The starting design is a nanobody that sits against a cupin type-2 domain-containing protein, making most of its contacts through its CDR1 and CDR3 loops. All structures here are computational predictions, and each outcome is calculated from the modelled interface rather than measured.

Target sequence: MPLSSTEDRLGRPSRSRVEKKQRRKSANFNFSLVNFYAGAKNKFHSHTSDQILFVTKGEGIVASEAEEVGISTGDTAFIPAGEKHWHGAADGQDFTHISLTGADSETTQYDD

Starting nanobody, numbered sequentially rather than by an antibody scheme: EVQLVESGGGLVQAGGSLRLSCVASGIDLSTYKLAWYRQPPGNERDWVATIVDGTTTYADSVKGRFTVSRDNAKNTLYLQMNSLEPEDTATYYCWDNSVYIWGQGTLVTVSS

Predicted structure:
């Protein structure tokens, strides 16, 4: 089984010349736009990195085991590494947010 | 509710092919990072393949035999599996890194 190079991630002496496709991807972050429809919600989960949610459209809910908080366009939610949470659209609503996590973040999904 | 639903599994002879599908509902599939995992009977889930912004990567054990693709208009992620071997027997799961959920899985059994 061939091994991919871990040294390439930690400090490879690679060329600084930017390739079009390589430059479009962050080495340090997962960054995405997420659309929830019609009140859809995910299940409790946690990440090994911190997560930032930034609401770009609509109405949502972010919940920990302790509380549920409504969020709307322009709001930012910070979810610490290891914190068990879920989020999604408010009932009957659409909800769009940016999600930012560490590039190497791993996720655990829990039963409801 | 947010769901990922895998399909296309079944019983196939060694050397055969299957195409798995993963359809998302309640959300759009991530435009950034999607993956396939598999869980052999009695074992932990193993990573199979990832697609990040059109760039694909594969576990060594499936490289050259499996191909991941996506169809955004159908909100579907695919896994084309060729030259199947008994060691590929597993329940296959898709993973969407934007909403951090697993699908229900689809069973692939490869007989010798």
């Amino acid at each position: 089984m061939p091994l991919s190079s871990t040294e390439d991630r930690l400090g490879r002496p690679s060329r600084s010349r930017v390739e079009k496709k390589q430059r479009r991807k962050s080495a340090n972050f997962n960054f995405s736009l997420v659309n929830f429809y019609a009140g859809a919600k995910n299940k409790f989960h946690s990440h090994t990195s911190d997560q930032i949610l930034f609401v770009t459209k609509g109405e949502g809910i972010v919940a920990s085991e302790a509380e549920e908080v409504g969020i709307s366009t322009g709001d930012t939610a910070f979810i610490p590494a290891g914190e068990k949470h879920w989020h999604g659209a408010a009932d009957g609503q659409d909800f769009t947010h940016i999600s930012l996590t560490g590039a190497d973040s791993e996720t655990t999904q829990y039963d409801d | 509710e947010v769901q990922l639903v895998e399909s296309g599994g079944g019983l196939v002879q060694a050397g055969g092919s299957l195409r798995l599908s993963c359809v998302a509902s309640g959300i759009d599939l991530s435009t950034y990072k999607l993956a396939w995992y598999r869980q052999p009977p009695g074992n932990e889930r193993d990573w199979v393949a990832t697609i990040v912004d059109g760039t694909t990567t594969y576990a060594d054990s499936v490289k050259g035999r499996f191909t991941v693709s996506r169809d955004n208009a159908k909100n579907t992620l695919y896994l084309q599996m060729n030259s199947l071997e008994p060691e590929d027997t597993a329940t296959y799961y898709c993973w969407d890194n934007s909403v951090y959920i697993w699908g229900q899985g689809t069973l692939v059994t490869v007989s010798s």

CDR1 runs along the target's Asn35 to Tyr37, with binder Gly26 and Asp28 forming backbone hydrogen bonds. In CDR3, Val99 packs against target Phe36, and Tyr100 against target His45, His47 and Thr107. The framework contributes Val2, beside target Phe36, Ala40 and Lys41, and Trp102, beside target Gln109. Each variant is made from and compared with the incumbent, the best design so far.

## Variant 1: Ile27Thr

Ile27Thr, in CDR1, brings a large predicted gain. Isoleucine packs against target Asn35 and Phe36, whereas threonine hydrogen-bonds to the backbone of Asn35. Both side chains are branched, but threonine's hydroxyl probably suits the polar backbone of this strand better. Elsewhere, a backbone hydrogen bond to target Gln109 passes from binder Trp102 to Tyr100, and Ile101 picks up target Lys43. This variant becomes the incumbent.

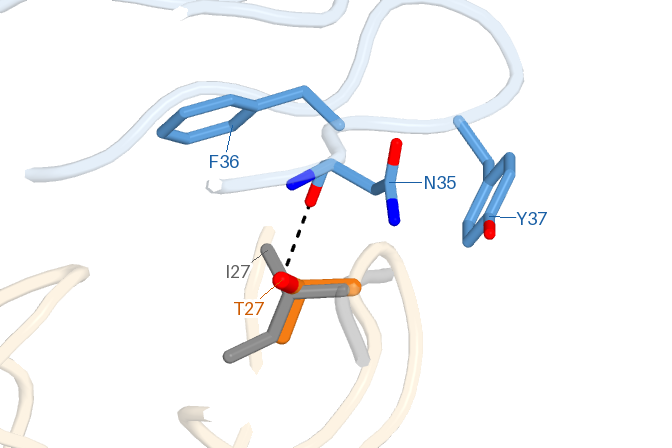
Ile27Thr beside target Asn35, Phe36 and Tyr37, with the old side chain gray, the new one orange and target residues blue. In every panel, a dashed line is a polar contact in that particular model; the description keeps to bonds found in a majority of the models.

## Variant 2: Asp28His

With Asp28His, predicted affinity falls sharply. The CDR1 aspartate hydrogen-bonds to target Asn35 and Tyr37 and rests against the tyrosine. Histidine replaces its compact carboxylate with a larger, mostly neutral ring, which may fit these partners poorly. The variant has no reliable pose in which to check this, and Asp28 stays.

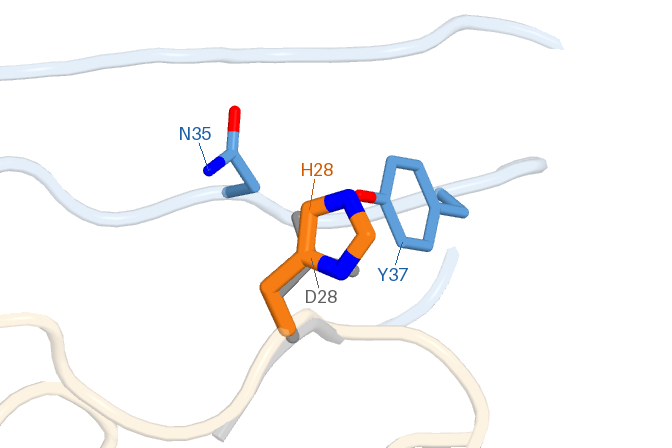
Asp28His next to target Asn35 and Tyr37.

## Variant 3: Tyr32Asn + Ser98Asn

Tyr32Asn + Ser98Asn gives a predicted gain. In CDR1, Tyr32 packs on and hydrogen-bonds to target Asn30, while the smaller asparagine only grazes target Leu33. In CDR3, Asn98 keeps the serine's packing on target Val34 but trades a hydrogen bond to target Ser32 for one to the backbone of Leu33. An amide is a plausible partner for a strand backbone, though neither change can be credited alone. Both are carried forward, even though binder Asp28 loses its hydrogen bonds to target Asn35 and Tyr37.

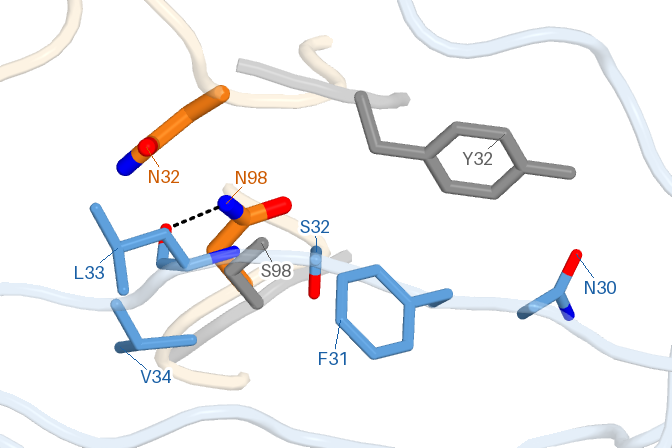
Tyr32Asn + Ser98Asn along the target stretch from Asn30 to Val34.

## Variant 4: Gly26Asp + Asp28Glu

A large predicted loss follows Gly26Asp + Asp28Glu. Both CDR1 positions meet target Tyr37 in the incumbent, Gly26 through a backbone hydrogen bond and Asp28 through packing. The variant adds one negative charge and extends the reach of another, and it cannot be placed with confidence. Either change could be responsible, and neither is kept.

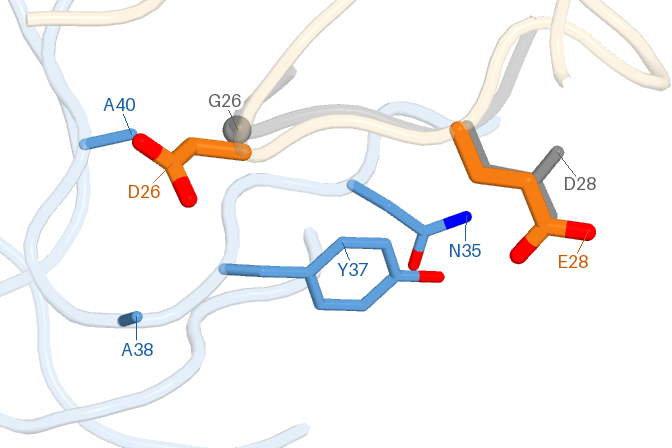
Gly26Asp + Asp28Glu laid onto the incumbent's pose, near target Asn35, Tyr37, Ala38 and Ala40.

## Variant 5: Asp28Trp

Asp28Trp lowers predicted affinity steeply. An indole might seem a natural partner for target Tyr37, against which the aspartate packs, but no dependable pose emerges. Together with the histidine result, this suggests that an aromatic ring is a poor substitute for the short acid here. The incumbent stands.

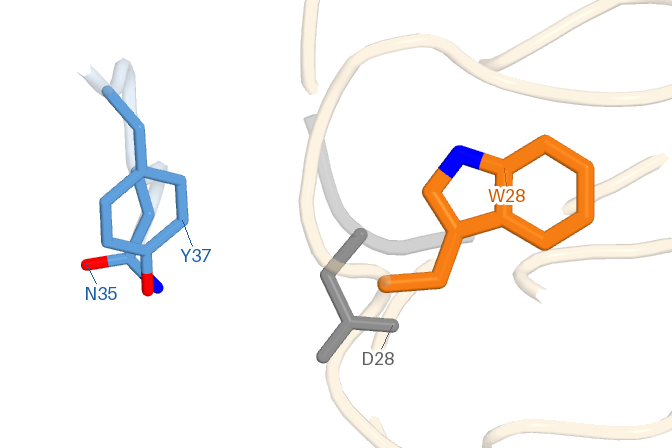
Asp28Trp alongside target Asn35 and Tyr37.

## Variant 6: Gly26Lys

The outcome of Gly26Lys is a predicted loss. Lysine preserves the backbone hydrogen bond to target Tyr37 and adds packing on target Ala40, so the contacts do not explain the decline. A long, charged side chain may cost more to confine than this small nonpolar contact repays. Glycine is retained.

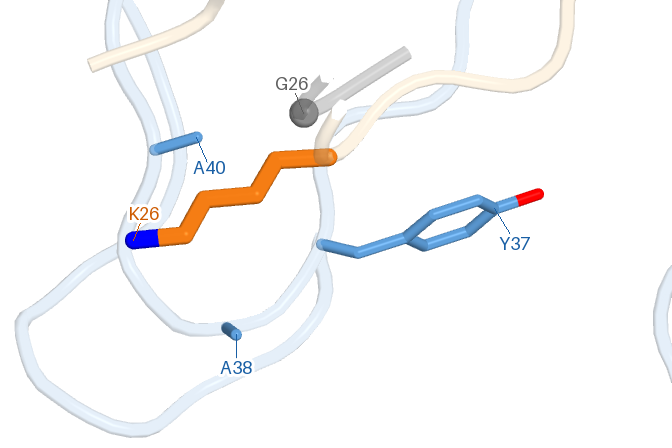
Gly26Lys near target Tyr37, Ala38 and Ala40.

## Variant 7: Asp28Gly + Tyr100Ser

Predicted affinity drops far under Asp28Gly + Tyr100Ser. Gly28 only brushes target Asn35 and Tyr37. Tyr100 lies against target His45, His47 and Thr107 and hydrogen-bonds to Gln51, but serine keeps only His45. The pose shifts: binder Asn32 and Asn98 move onto target Ser32, Asn98 leaves Leu33 and Val34, and Ile101 leaves Lys43. Trimming both loops at once probably removes too much supporting surface, and the pair is dropped.

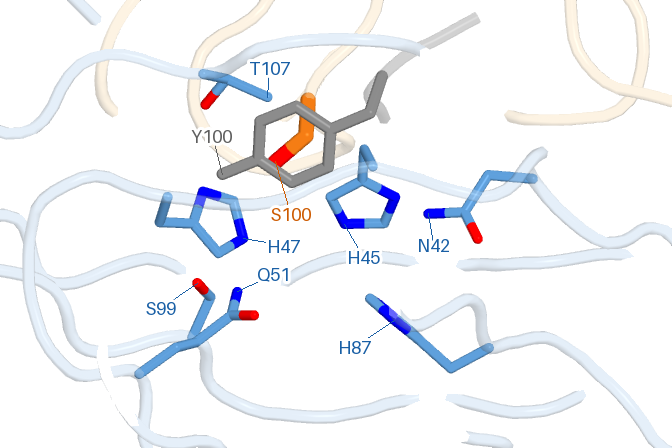
Tyr100Ser among target His45, His47, Gln51 and Thr107.

## Variant 8: Ile101Asp

Ile101Asp produces a large predicted loss. This CDR3 isoleucine packs against Asn42 and Lys43 in a target loop. Aspartate might be expected to pair with the lysine, yet the variant finds no convincing pose. The site may call for nonpolar contact with the carbon portions of these residues, and the nearby target Asp111 and Asp112 could also repel an acid. Ile101 remains.

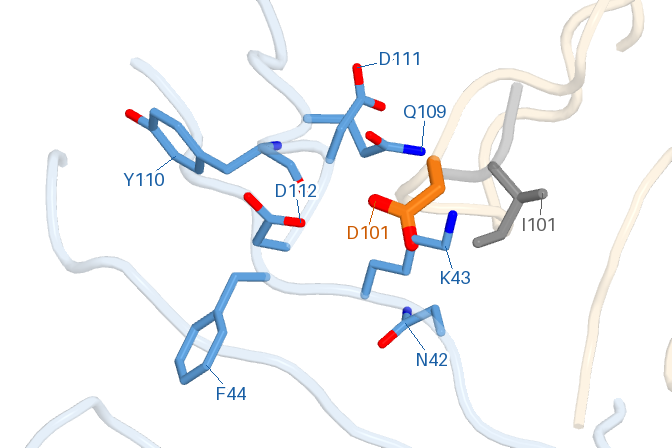
Ile101Asp laid onto the incumbent's pose, near target Asn42, Lys43, Asp111 and Asp112.

## Variant 9: Gly26Trp + Tyr100His

For Gly26Trp + Tyr100His, the prediction is a heavy loss. Trp26 keeps the backbone bond to target Tyr37 and reaches Ala40. His100 retains the tyrosine's packing partners, replacing the bond to target Gln51 with one to His47 and a backbone bond to Gln109. However, binder Val2 loses its packing on target Phe36 and its backbone bond to Lys41, and Ile101 loses Lys43. The tryptophan may crowd Val2, which also touches Ala40, but the two changes cannot be separated. Both are discarded.

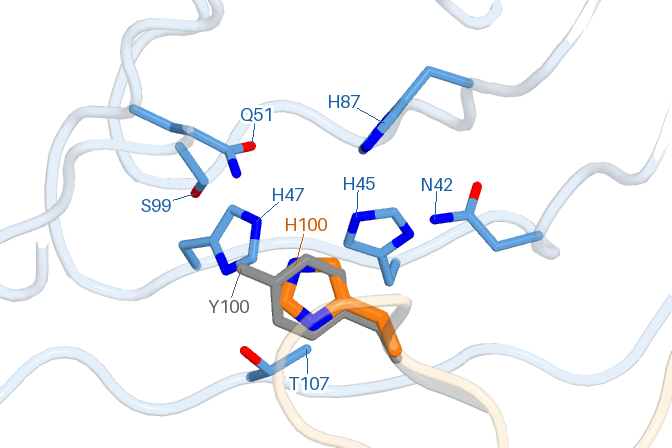
Tyr100His with target His45, His47, Gln51 and Thr107.

## Variant 10: Thr31Asn

Thr31Asn leaves predicted affinity essentially unchanged. The CDR1 threonine makes only glancing contact with target Leu33, and asparagine has no steady partner. Exchanging small polar residues at the rim of the interface appears to matter little, and the incumbent keeps its place.

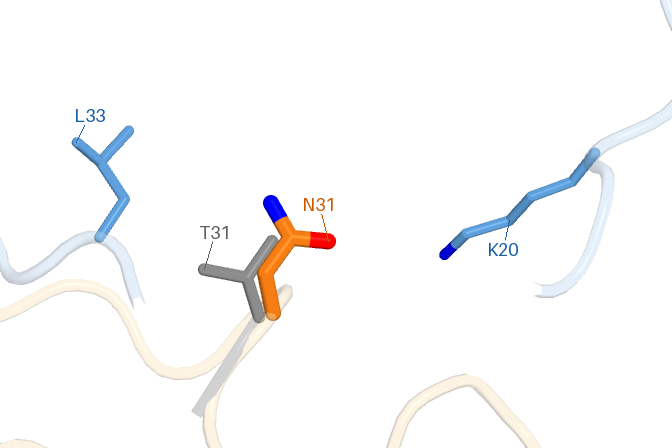
Thr31Asn near target Lys20 and Leu33.

## Variant 11: Thr27Ser + Asp28Ser

Thr27Ser + Asp28Ser comes out as a large predicted loss. Ser27 still bonds to the backbone of target Asn35, and Ser28 still packs on Tyr37. The only contact lost is between binder Asn98 and target Val34, which hardly accounts for so large an effect. Threonine's methyl group or aspartate's charge may help to shape CDR1, and both residues stay.

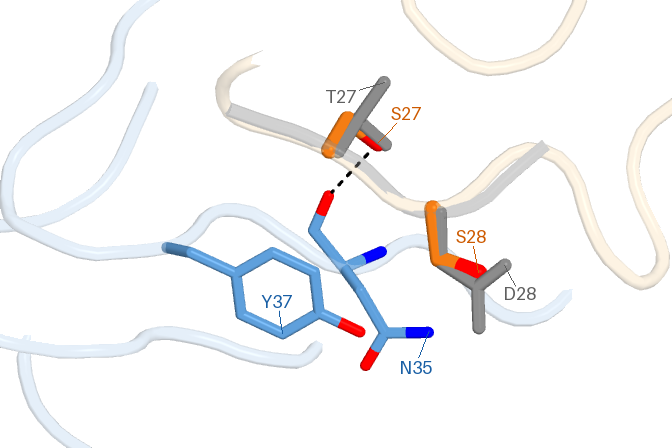
Thr27Ser + Asp28Ser beside target Asn35 and Tyr37.

## Variant 12: Trp95His + Tyr100Gln

With Trp95His + Tyr100Gln, both in CDR3, predicted affinity falls markedly. Trp95 packs on target Thr107 and Gln109, whereas histidine offers only a hydrogen bond to Gln109. Gln100 keeps target His45 and Thr107, adding a hydrogen bond to Thr107 and a backbone bond to Gln109, but gives up His47 and Gln51. Binder Ile101 also loses target Lys43. The new polar contacts seem not to repay the lost packing, and neither change is adopted.

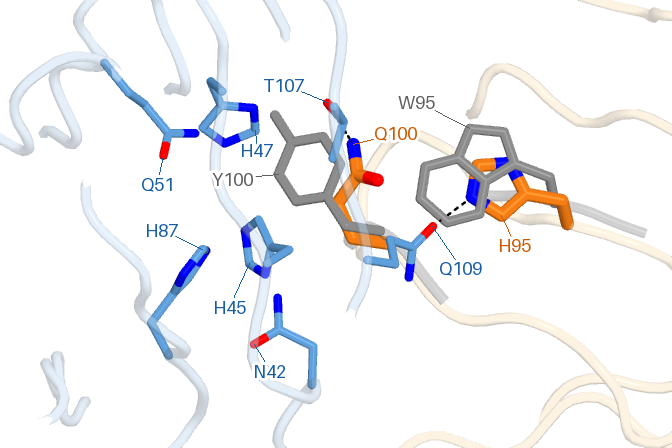
Trp95His + Tyr100Gln near target His45, His47, Thr107 and Gln109.

## Variant 13: Tyr100Val + Ile101Arg

Tyr100Val + Ile101Arg incurs a steep predicted loss. Valine removes the ring lying against the target's His45 and His47, while arginine puts a positive charge where isoleucine packs on target Lys43. No trustworthy pose results. The outcome fits a dislike of charge at binder position 101, although valine may share the responsibility. The incumbent is unchanged.

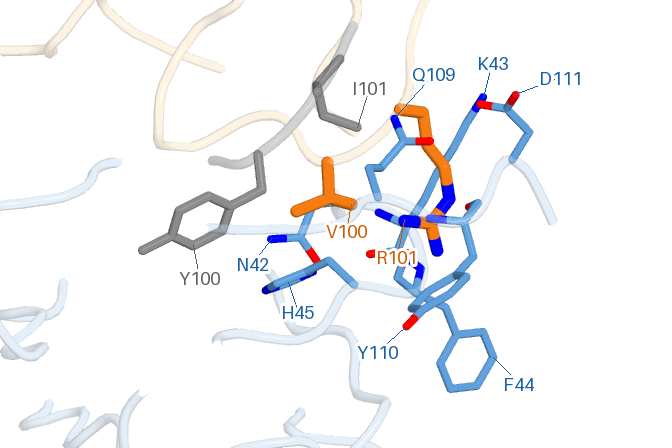
Tyr100Val + Ile101Arg laid onto the incumbent's pose, near target Asn42, Lys43, His45 and Gln109.

## Variant 14: Gly26Ser + Thr27Gly

Predicted affinity falls a long way with Gly26Ser + Thr27Gly. In the incumbent, these positions hydrogen-bond to the backbones of target Tyr37 and Asn35, respectively. Glycine at 27 has no hydroxyl to offer and may loosen the loop, but the pose is too uncertain to show this or to clarify the serine's role. The pair is set aside.

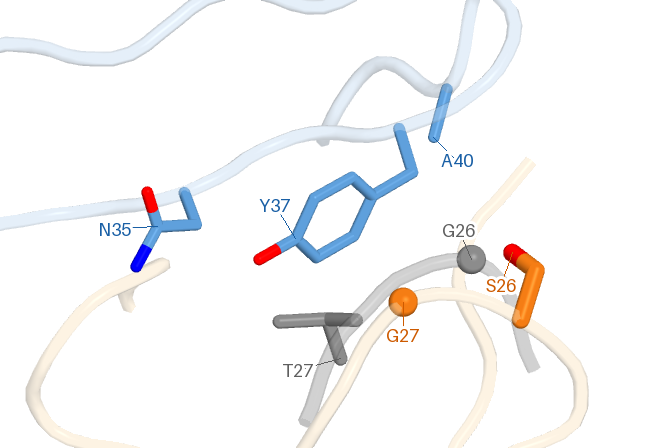
Gly26Ser + Thr27Gly near target Asn35, Tyr37 and Ala40.

## Variant 15: Asn97His + Val99Glu

Asn97His + Val99Glu results in a large predicted loss. In CDR3, Asn97 has no consistent target contact, while Val99 packs on target Phe36 and makes a backbone bond to Asn42. The variant lacks a credible pose. A carboxylate against the nonpolar phenylalanine is the likelier cause, though histidine could also disturb the loop. Neither change is kept.

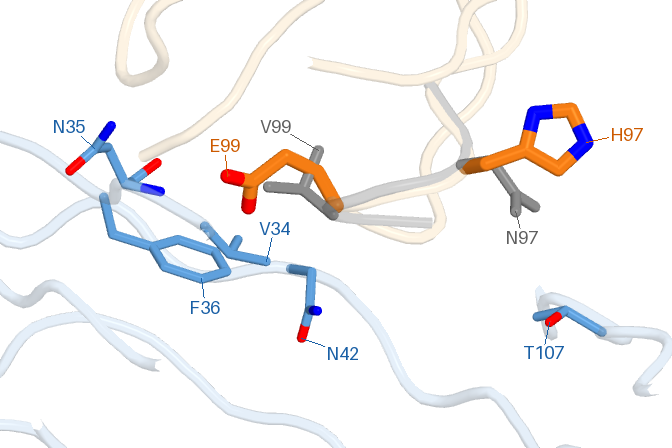
Asn97His + Val99Glu laid onto the incumbent's pose, near target Val34, Phe36 and Asn42.

## Variant 16: Ile101Leu

Under Ile101Leu, predicted affinity falls. Leucine packs on the same target residues, Asn42 and Lys43, but the pose shifts. Binder Tyr100 gains a hydrogen bond to target Ser99, and Trp102 a backbone bond to target Gln109, so the contacts alone do not explain the loss. Isoleucine's branch next to the backbone may hold CDR3 in a better shape, and it stays.

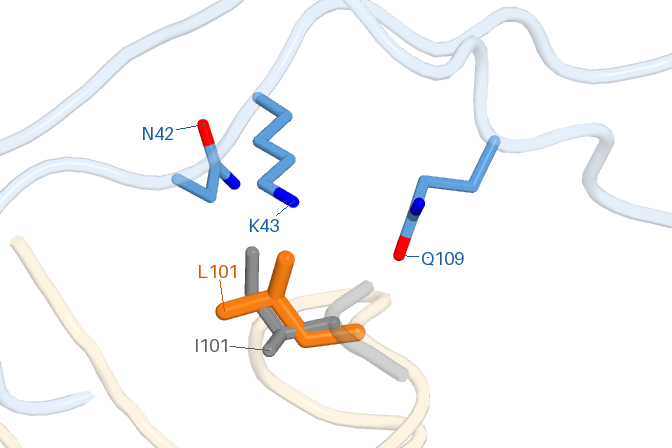
Ile101Leu with target Asn42, Lys43 and Gln109.

## Variant 17: Gly26Phe + Asn32Ser

Gly26Phe + Asn32Ser makes no appreciable difference to predicted affinity. Phe26 maintains the backbone bond to target Tyr37 and adds packing on Ala38 and Ala40, while binder position 32 loses its faint contact with target Leu33. Position 26 can therefore accommodate a ring, at least in this pairing, although the two changes could offset each other. The incumbent holds.

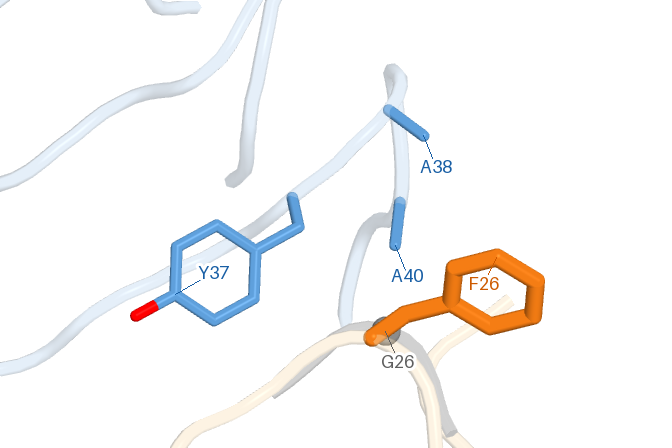
Gly26Phe beside target Tyr37, Ala38 and Ala40.

## Variant 18: Thr31Asn + Tyr100Pro

Thr31Asn + Tyr100Pro raises predicted affinity. Asn31 again lacks a steady contact, and since that change is neutral alone, proline is the probable source of the gain. Pro100 keeps the packing on target His45 and Thr107 while giving up His47 and Gln51. Binder Val99 now packs on target Asn42, and Trp102 regains its backbone bond to Gln109, although Asn98 loses its bond to target Leu33 and Ile101 leaves Asn42. Proline restricts the backbone and may set CDR3 in a shape that suits its neighbours. Both changes enter the incumbent.

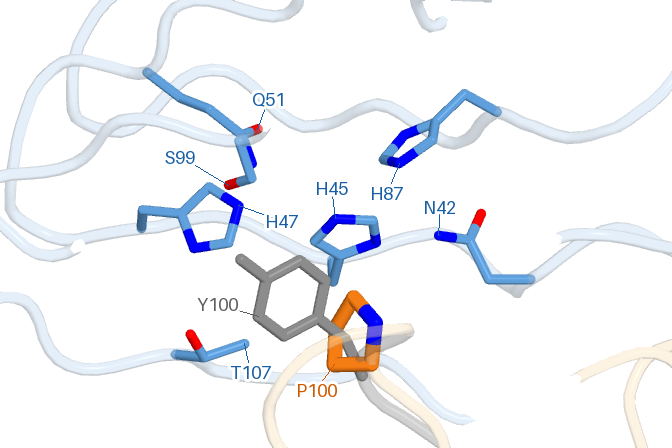
Tyr100Pro among target Asn42, His45, His47, Gln51 and Thr107.

## Variant 19: Asp28Trp + Pro100Tyr

Asp28Trp + Pro100Tyr leads to a large predicted loss. Trp28 packs on target Tyr37, as the aspartate does. Tyrosine at 100 recovers target His47 and hydrogen-bonds to Gln51 and Ser99, but binder Val99 loses its packing on target Asn42. The result agrees with the earlier cost of Trp28 and the apparent benefit of proline, and the variant is not kept.

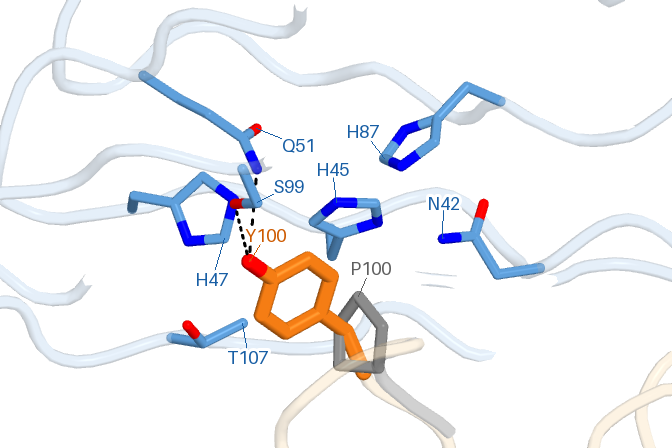
Pro100Tyr with target His45, His47, Gln51, Ser99 and Thr107.

## What this target wants

The best design is variant 18, carrying Ile27Thr + Thr31Asn + Tyr32Asn + Ser98Asn + Tyr100Pro. It has a confidently modelled interface and a large predicted gain over the start.

Final sequence: EVQLVESGGGLVQAGGSLRLSCVASGTDLSNNKLAWYRQPPGNERDWVATIVDGTTTYADSVKGRFTVSRDNAKNTLYLQMNSLEPEDTATYYCWDNNVPIWGQGTLVTVSS

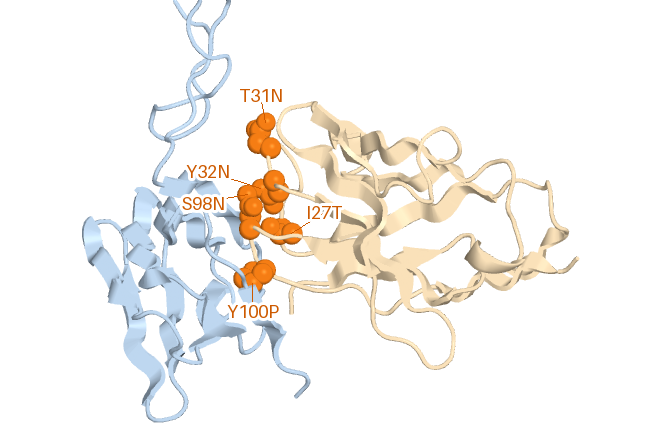
The final complex, with the target pale blue, the binder pale orange and the side chains that differ from the start as orange spheres.

In CDR1, the predictions favor compact residues along the target's Asn35 to Tyr37: glycine at 26 for its backbone bond, threonine at 27 to bond with the Asn35 backbone, and aspartate at 28 against Tyr37. A side chain at 26 can be tolerated but shows no advantage. Position 31 seems permissive, and the asparagines at 32 and 98 are supported only as a pair.

In CDR3, they favor nonpolar packing: Trp95 on target Thr107, Val99 on Phe36 and Asn42, Pro100 on His45 and Thr107, and Ile101 on Lys43. Framework Val2 and Trp102 add packing and backbone bonds at target Lys41 and Gln109, respectively.

The predictions argue against replacing Asp28, especially with a ring, against lysine at 26, and against aspartate or even leucine at 101. Evidence against glutamate at 99, arginine at 101 and shrinking Thr27 or Trp95 comes only from paired changes. Extra contacts are an unreliable guide on this surface, where a compact proline is predicted to serve better than a tyrosine that touches more of the target.